# Antibody Fv design against a Chitinophagaceae AraC family regulator

The target is an AraC family transcriptional regulator from a Chitinophagaceae bacterium, possibly a single domain of the protein.

Target sequence: MTIQEFKELDRTQQIMKFFSGVEVGKFEQDGILTECKQVDDFFVEYKIKITDYYQLGMECHSDTNLLAKYISPNQHIQSGNTGIR

The site combines a helix, running past Arg11 and Phe19, with neighbouring strands that carry Leu33, Tyr46, Ile48 and Tyr53. The binder is an antibody Fv with a heavy chain (HC) and a light chain (LC), each numbered sequentially rather than by an antibody scheme. Binder residues carry a chain label, and unlabelled residues belong to the target.

Starting design: VH: EVQLVESGGGLVQPGGSLRLSCAASGYTFSFNNLHWVRQAPGKGLEWVGMIIPADGDTRFNPNFKDRFTISADTSKNTAYLQMNSLRAEDTAVYYCATEDLFRGIVDYWGQGTLVTVSS VL: DIQMTQSPSSLSASVGDRVTITCKSSQSIINDFNGLNLLAWYQQKPGKAPKLLIYWAFVLQSGVPSRFSGSGSGTDFTLTISSLQPEDFATYYCQQLRGPRLTFGQGTKVEIK

Computed backbone of the complex, before any changes:
């Protein structure tokens, strides 16, 4: 599935496809929790606001350069099930 | 692996107080909500309340009207249920459980700790 | 609060039977943002913690046998066991999480006939 095909899915289908992907990582910044997964040949970031469970949306990326924040020593990053603060 | 271990249950007299602990490991404590759920002998599951460890905010089942408080110590990855003015109907197994914020589901449960309120 | 009503309260069945349990919420439990029903099904055996079987009404949790399935939307939901196995004799609960306040159904005990 391409990024364009993913963007054409309805929201329920997008969420189902996202959670079928391979975990890249999670991080938190300014009260926004992000989970990143690899979906086919691209990456999706799913963002929520921690304090009220508000789901902010999904962002698709074909470029791996933005993923450095999931492994950067200067970010509060977490591999697997661990948190970032 | 995610693990939740409740402790602090036991026998207490009516009107007494008890503090339960839930020690968490294997996940980011502040990225999940933590729930307390109880089950009286032979009865169903009853939600007691929850804490958002990221900001310390709590929500409660109205039936517990300020008798119970929930807190967390993020440095110890531990949540607490403080129970005051205990009654016989508070006799139950008390579970802690985690909520995955992205899926909005409660996916991991501890083994439970028994609280018995009896003269 | 959202009330969850299960039916039946108990049932007797034989190994190999198809078992159906229903759960009805007092109001819609659809998450308005993503369109998913925030409904879970749990299995509980005596002396054990509940075990998650199904979330979002129909998605099987990892490691749950395919004989379990969920269906429904809005207020009316069903858990089905297509061919009951000896390890499936347990109590089953539905649960909603449309916000921070959980509620459970009263439970359905599945007993050996």
């Amino acid at each position: 599935m391409t990024i364009q095909e993913f963007k054409e899915l309805d929201r329920t289908q997008q969420i189902m496809k996202f959670f079928s992907g391979v975990e890249v990582g999670k991080f938190e910044q300014d009260g926004i929790l992000t989970e990143c997964k690899q979906v086919d040949d691209f990456f999706v970031e799913y963002k929520i606001k921690i304090t009220d469970y508000y789901q902010l949306g999904m962002e698709c990326h074909s470029d791996t350069n933005l993923l450095a924040k999931y492994i950067s020593p200067n970010q509060h990053i977490q591999s697997g099930n661990t948190g970032i603060r | 692996e995610v693990q939740l271990v409740e402790s602090g249950g036991g026998l207490v007299q009516p009107g007494g107080s008890l503090r339960l602990s839930c020690a968490a490991s294997g996940y980011t404590f502040s990225f999940n909500n933590l729930h307390w759920v109880r089950q009286a002998p032979g009865k169903g599951l009853e939600w007691v309340g929850m804490i958002i460890p990221a900001d310390g905010d709590t929500r409660f089942n109205p039936n517990f009207k300020d008798r119970f408080t929930i807190s967390a110590d993020t440095s110890k990855n531990t949540a607490y249920l403080q129970m005051n003015s205990l009654r016989a109907e508070d006799t139950a197994v008390y579970y802690c459980a985690t909520e995955d914020l992205f899926r909005g589901i409660v996916d991991y449960w501890g083994q439970g700790t028994l609280v018995t309120v009896s003269s | 609060d959202i009330q969850m009503t299960q039916s039946p309260s108990s049932l007797s069945a034989s190994v190999g039977d198809r078992v159906t349990i229903t759960c009805k919420s007092s109001q819609s439990i659809i998450n308005d943002f993503n369109g998913l029903n925030l409904l879970a099904w749990y299995q509980q055996k005596p002396g054990k913690a509940p075990k998650l079987l199904i979330y979002w009404a129909f998605v099987l949790q990892s490691g749950v046998p395919s004989r379990f399935s969920g269906s429904g939307s809005g207020t009316d939901f069903t858990l089905t066991i297509s061919s009951l196995q000896p390890e499936d004799f347990a109590t089953y609960y539905c649960q909603q999480l449309r916000g921070p306040r959980l509620t459970f159904g009263q439970g359905t005990k599945v007993e050996i006939k």

All structures here are predicted, and the rankings are computed from them rather than measured.

## CDR-H3 and CDR-H1 on the strands

HC F102L ranks better than the starting design and is carried forward. The phenylalanine in CDR-H3 lies against Phe19, Lys26, Leu33, Thr34, Glu35, Tyr46 and Ile48. Leucine gives up Lys26, Leu33 and Thr34 but adds Lys47. HC Arg103 gains a salt bridge to Glu35, although HC Asp100 also approaches that acid. The smaller side chain may let the loop settle more favourably.

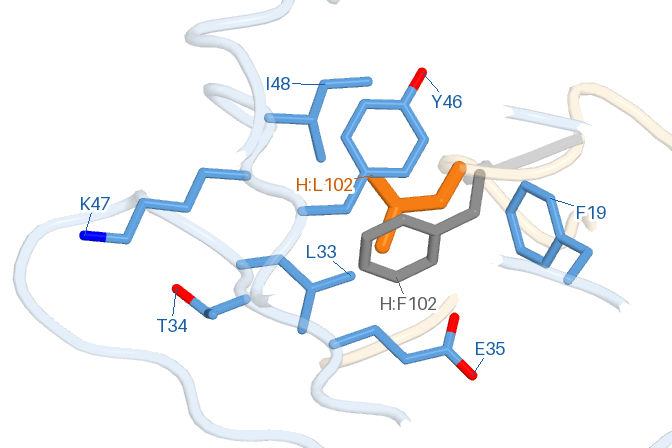
HC F102L near Phe19, Glu35, Tyr46 and Ile48, with the old side chain gray, the new one orange and target residues blue. Only one of the repeated predictions is pictured each time, with dashes for its possible hydrogen bonds; the text follows the consensus of the predictions, so the two can differ.

HC F31L ranks worse than the best design so far. The ring in CDR-H1 spans Lys26, Phe27, Glu28, Leu33 and Ile77, whereas leucine reaches only Glu28 and Leu33. New contacts from the loop to Arg85 apparently cannot offset the smaller footprint and the loss of the HC Arg103 salt bridge.

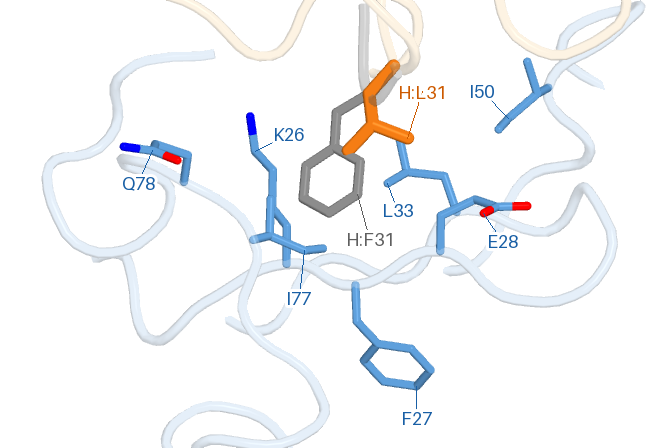
HC F31L with Lys26, Phe27, Glu28 and Leu33.

Pairing HC F31L with HC L101F gives a mutant that ranks far worse. It has no reliable pose, so its contacts cannot be read. HC Leu101 sits against Ile48, Ile50 and Tyr53, and since HC F31L alone costs less, a ring may be too bulky there.

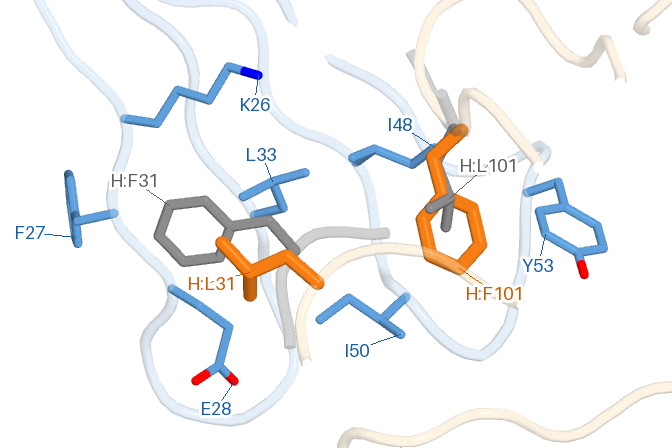
HC F31L and HC L101F with Lys26, Leu33, Ile48 and Tyr53.

HC L101I ranks better and joins HC F102L in the best design so far. Isoleucine keeps Ile48, Ile50 and Tyr53 and adds Leu33, suggesting that its branching suits this hydrophobic patch. Elsewhere, HC Tyr27 meets Arg85, HC Phe31 gains Asn81 and Thr82, and HC Asp100 no longer crowds Glu35.

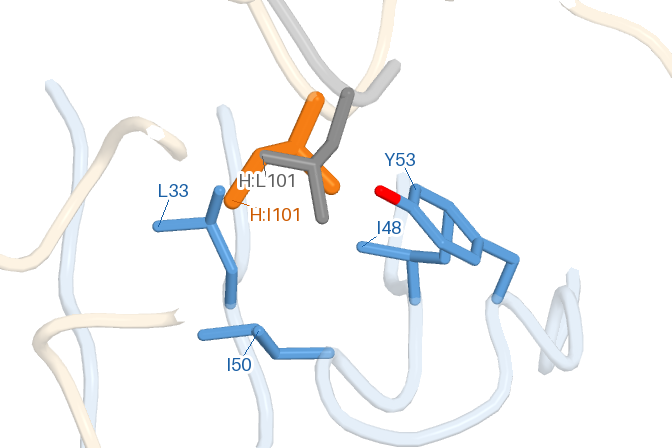
HC L101I with Leu33, Ile48, Ile50 and Tyr53.

## The light chain along the helix

With LC F33Y, the ranking is about the same, and the mutation is not kept. The CDR-L1 phenylalanine rests on Arg11, Tyr46, Gln55 and Gly57, and its backbone hydrogen-bonds to Arg11. Tyrosine preserves the packing and adds Ile15, but that bond goes, as do the HC Phe31 contacts with Asn81, Thr82 and Gly83. Either ring seems acceptable.

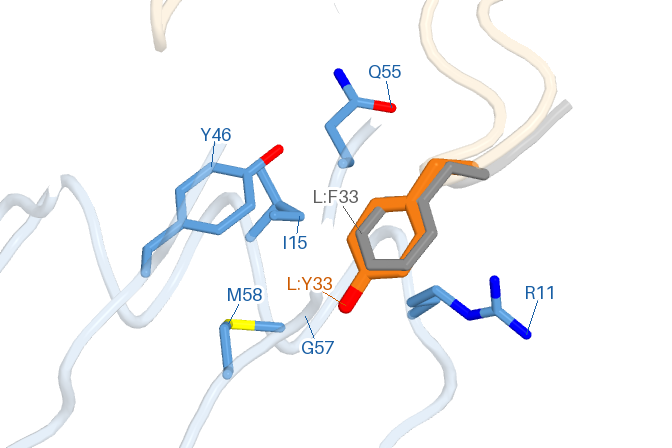
LC F33Y with Arg11, Ile15, Tyr46 and Gln55.

LC F58I also leaves the ranking essentially unchanged and is set aside. The CDR-L2 phenylalanine touches only Met16, and isoleucine makes no consistent contact, while HC Ala54 picks up Ile50. This ring probably contributes little.

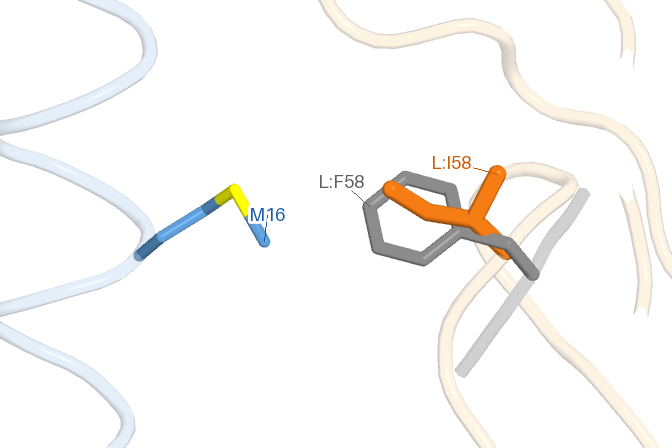
LC F58I beside Met16.

## CDR-H1 and CDR-L1 at the flanks

The HC F31I mutant ranks worse. In the best design so far, the ring bridges Lys26, Phe27, Glu28 and Leu33 to Asn81, Thr82, Gly83 and Arg85. Isoleucine manages only Glu28, Leu33 and Ile77, and HC Ile101 loses Ile48. As with leucine, hydrophobicity seems insufficient without a broad, flat face.

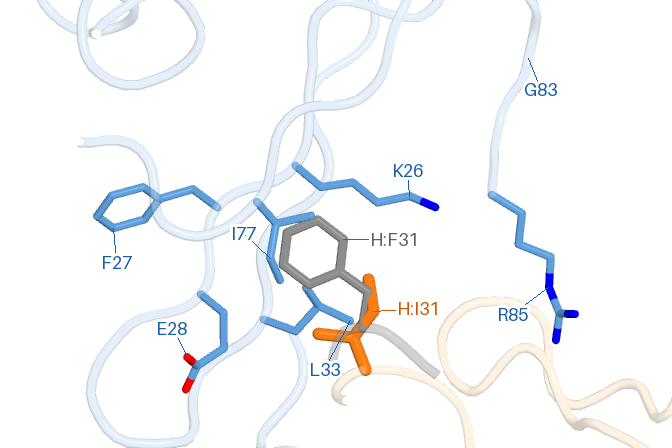
HC F31I with Lys26, Glu28, Leu33 and Arg85.

Together, HC Y27K and LC N31V rank far worse. Beforehand, HC Tyr27 lies against Arg85 and LC Asn31 just grazes Gln55; afterwards, the complex cannot be placed with confidence. Lysine could repel Arg85, but neither mutation is tested alone.

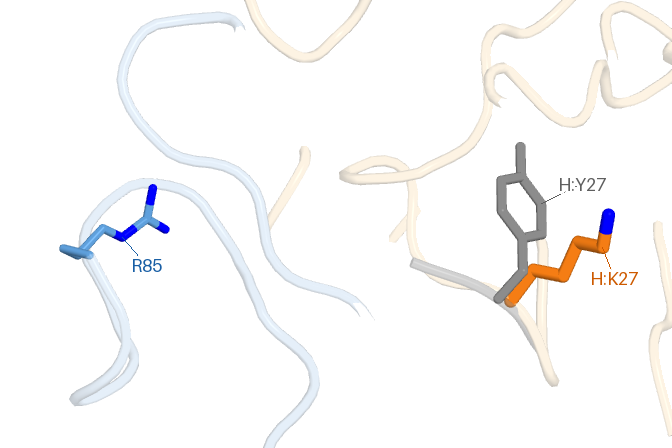
HC Y27K beside Arg85.

LC F33D ranks worse. Aspartate retains only Gln55, losing Tyr46, Gly57 and both the packing and the backbone bond with Arg11. No salt bridge to that arginine appears. A short, charged side chain seems a poor substitute for a ring on this surface.

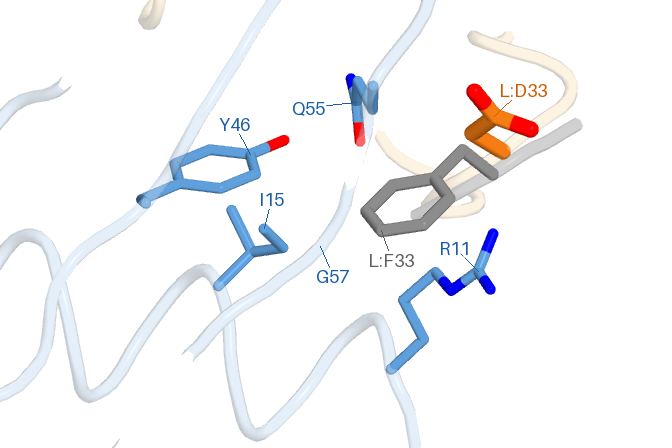
LC F33D with Arg11, Tyr46, Gln55 and Gly57.

For HC F31R, the ranking is far worse. Arginine forms a salt bridge with Glu28 and touches Leu33, but the rest of the ring's footprint disappears. LC Phe33 also comes away from Arg11 and Tyr46. The ion pair appears to be worth much less than the aromatic packing it replaces.

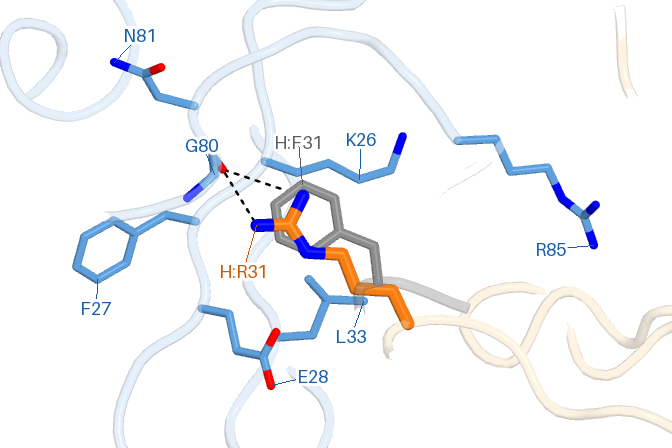
HC F31R with Lys26, Phe27, Glu28 and Leu33.

LC F33L ranks worse. Leucine preserves the backbone bond to Arg11 and lies against Tyr54 and Gln55, but no longer packs against Arg11, Tyr46 or Gly57. Given that tyrosine loses the bond without penalty, ring packing is the likelier asset here.

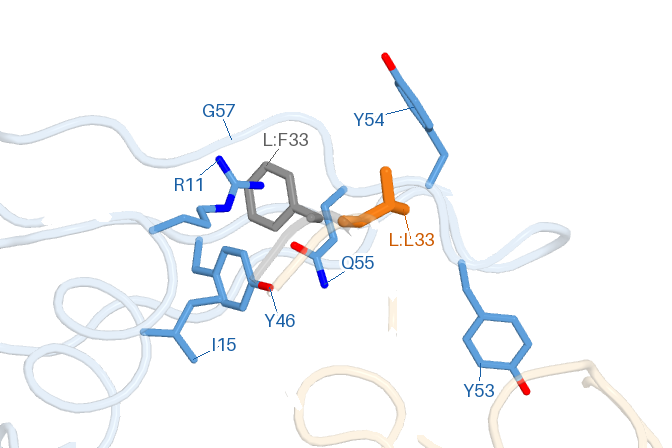
LC F33L with Arg11, Tyr46, Tyr54 and Gln55.

The double mutant LC N31D with LC G35R ranks worse. Both before and after, these positions only brush Gln55 and Thr12, respectively, so local contacts do not explain the result. Across the interface, HC Tyr27 leaves Arg85, and HC Phe31 trades Asn81 and Thr82 for His76, Ile77 and Gln78.

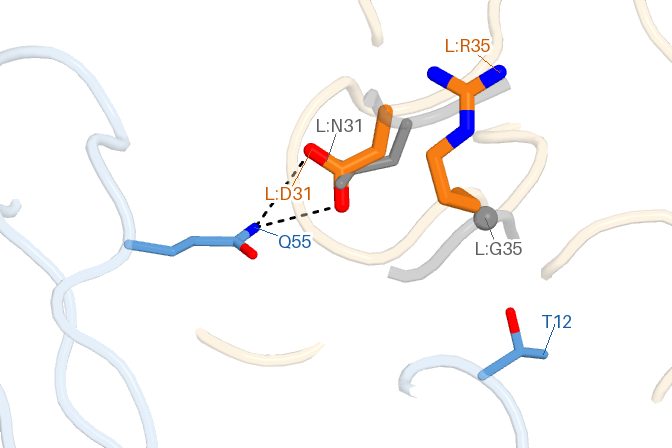
LC N31D and LC G35R with Thr12 and Gln55.

## Around CDR-H3 and the neighbouring loops

HC D100S ranks far worse. The aspartate makes only marginal contact with Lys26 and Arg85, and serine does so with Arg85 alone. HC Thr98 gains a hydrogen bond to Arg85, while HC Phe31 loses Asn81, Thr82 and Gly83. Such faint direct contacts hardly explain the drop; the acid may shape the loop or balance nearby positive charge.

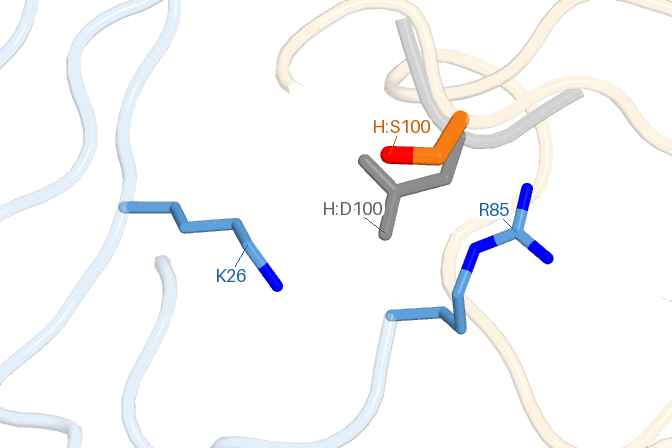
HC D100S with Lys26 and Arg85.

Combining HC R103N and HC Y108D also ranks far worse. Asparagine stays against Phe19 and removes the positive charge near Lys26 and Lys37, but forfeits the salt bridge to Glu35. HC Asp108 lacks even the tyrosine's light touch on Arg85, and CDR-H1 sheds contacts. The lost bridge is a plausible cause, though the two mutations cannot be separated.

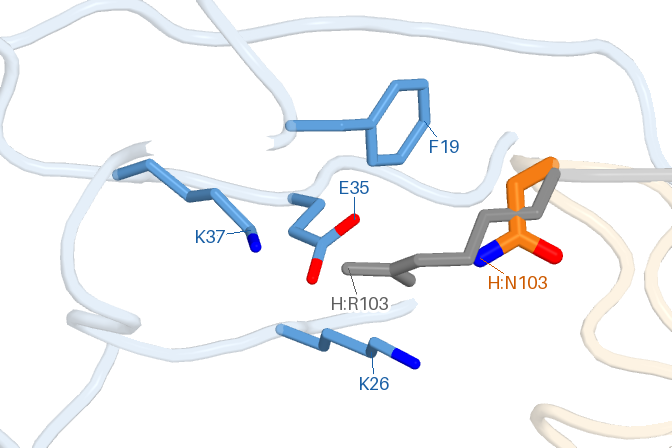
HC R103N with Phe19, Lys26, Glu35 and Lys37.

HC I52L with HC Y108R ranks far worse and yields no dependable pose. HC Ile52, in CDR-H2, originally rests on Thr51, and HC Tyr108 skims Arg85. Altered loop packing or charge repulsion could be responsible, but there are no contacts to judge from.

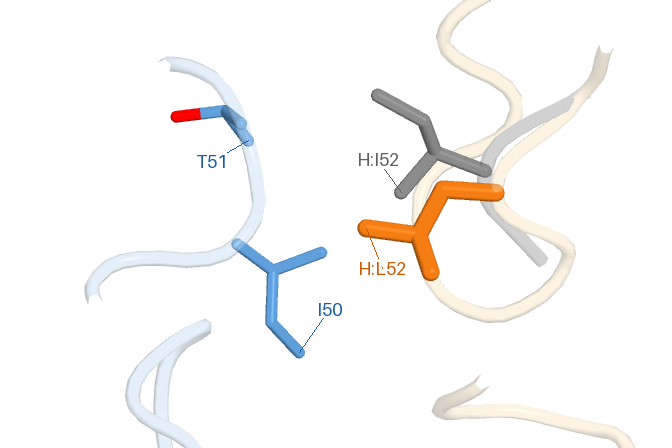
HC I52L near Ile50 and Thr51, with the mutant laid onto the earlier design's pose.

HC G104R with LC F33W ranks better, and both mutations are kept. Arginine reaches Tyr53, where glycine has no consistent contact. Tryptophan covers Arg11, Tyr46, Gln55 and Gly57 as phenylalanine does, and adds Ile15, though the backbone bond to Arg11 goes. LC Leu36 gains Ile15 as LC Asn34 loses it, HC Ala54 meets Ile50, and HC Leu102 meets Lys26. Wider coverage may explain the gain, but neither mutation can be credited alone.

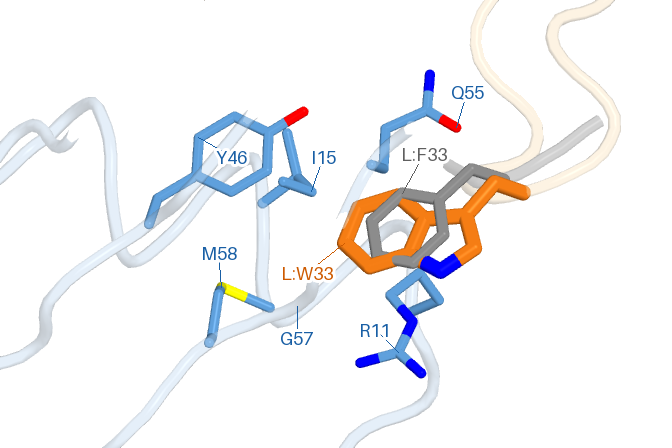
LC F33W with Arg11, Ile15, Tyr46 and Gln55.

## The whole interface

The best design overall carries HC L101I, HC F102L, HC G104R and LC F33W. It ranks far better than the start, and its predicted interface is confident.

Final design: VH: EVQLVESGGGLVQPGGSLRLSCAASGYTFSFNNLHWVRQAPGKGLEWVGMIIPADGDTRFNPNFKDRFTISADTSKNTAYLQMNSLRAEDTAVYYCATEDILRRIVDYWGQGTLVTVSS VL: DIQMTQSPSSLSASVGDRVTITCKSSQSIINDWNGLNLLAWYQQKPGKAPKLLIYWAFVLQSGVPSRFSGSGSGTDFTLTISSLQPEDFATYYCQQLRGPRLTFGQGTKVEIK

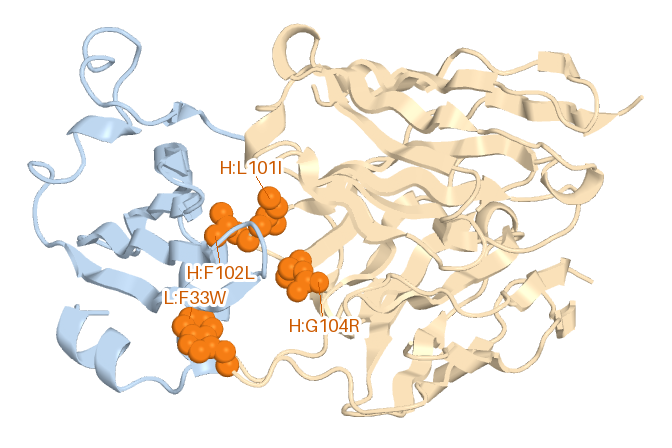
The final complex, with the target pale blue, the binder pale orange and side chains that differ from the start as orange spheres.

The predictions favor aliphatic side chains at the centre: isoleucine at HC 101 against Leu33, Ile48, Ile50 and Tyr53, and leucine at HC 102 beside Tyr46 and Ile48. On the flanks they favor rings. HC 31 prefers phenylalanine across Lys26, Phe27, Glu28 and Leu33. LC 33 accepts phenylalanine or tyrosine over Arg11 and Tyr46, or tryptophan, which is tested only alongside HC Arg104.

Around these positions, the models support keeping HC Asp100 and, less certainly, HC Arg103 with its salt bridge to Glu35. HC Asn33 and HC Glu99 hydrogen-bond to Tyr53, CDR-H1 and HC Asp107 hold Arg85, and LC Trp56 covers Met16 and Phe19, although these roles are not tested individually. LC 58 appears tolerant.

The clearest things to avoid are aliphatic or charged replacements at HC 31 and LC 33, even when they offer a salt bridge. A ring at HC 101 and new charges at the rim also look unfavourable, but that evidence comes only from double mutants.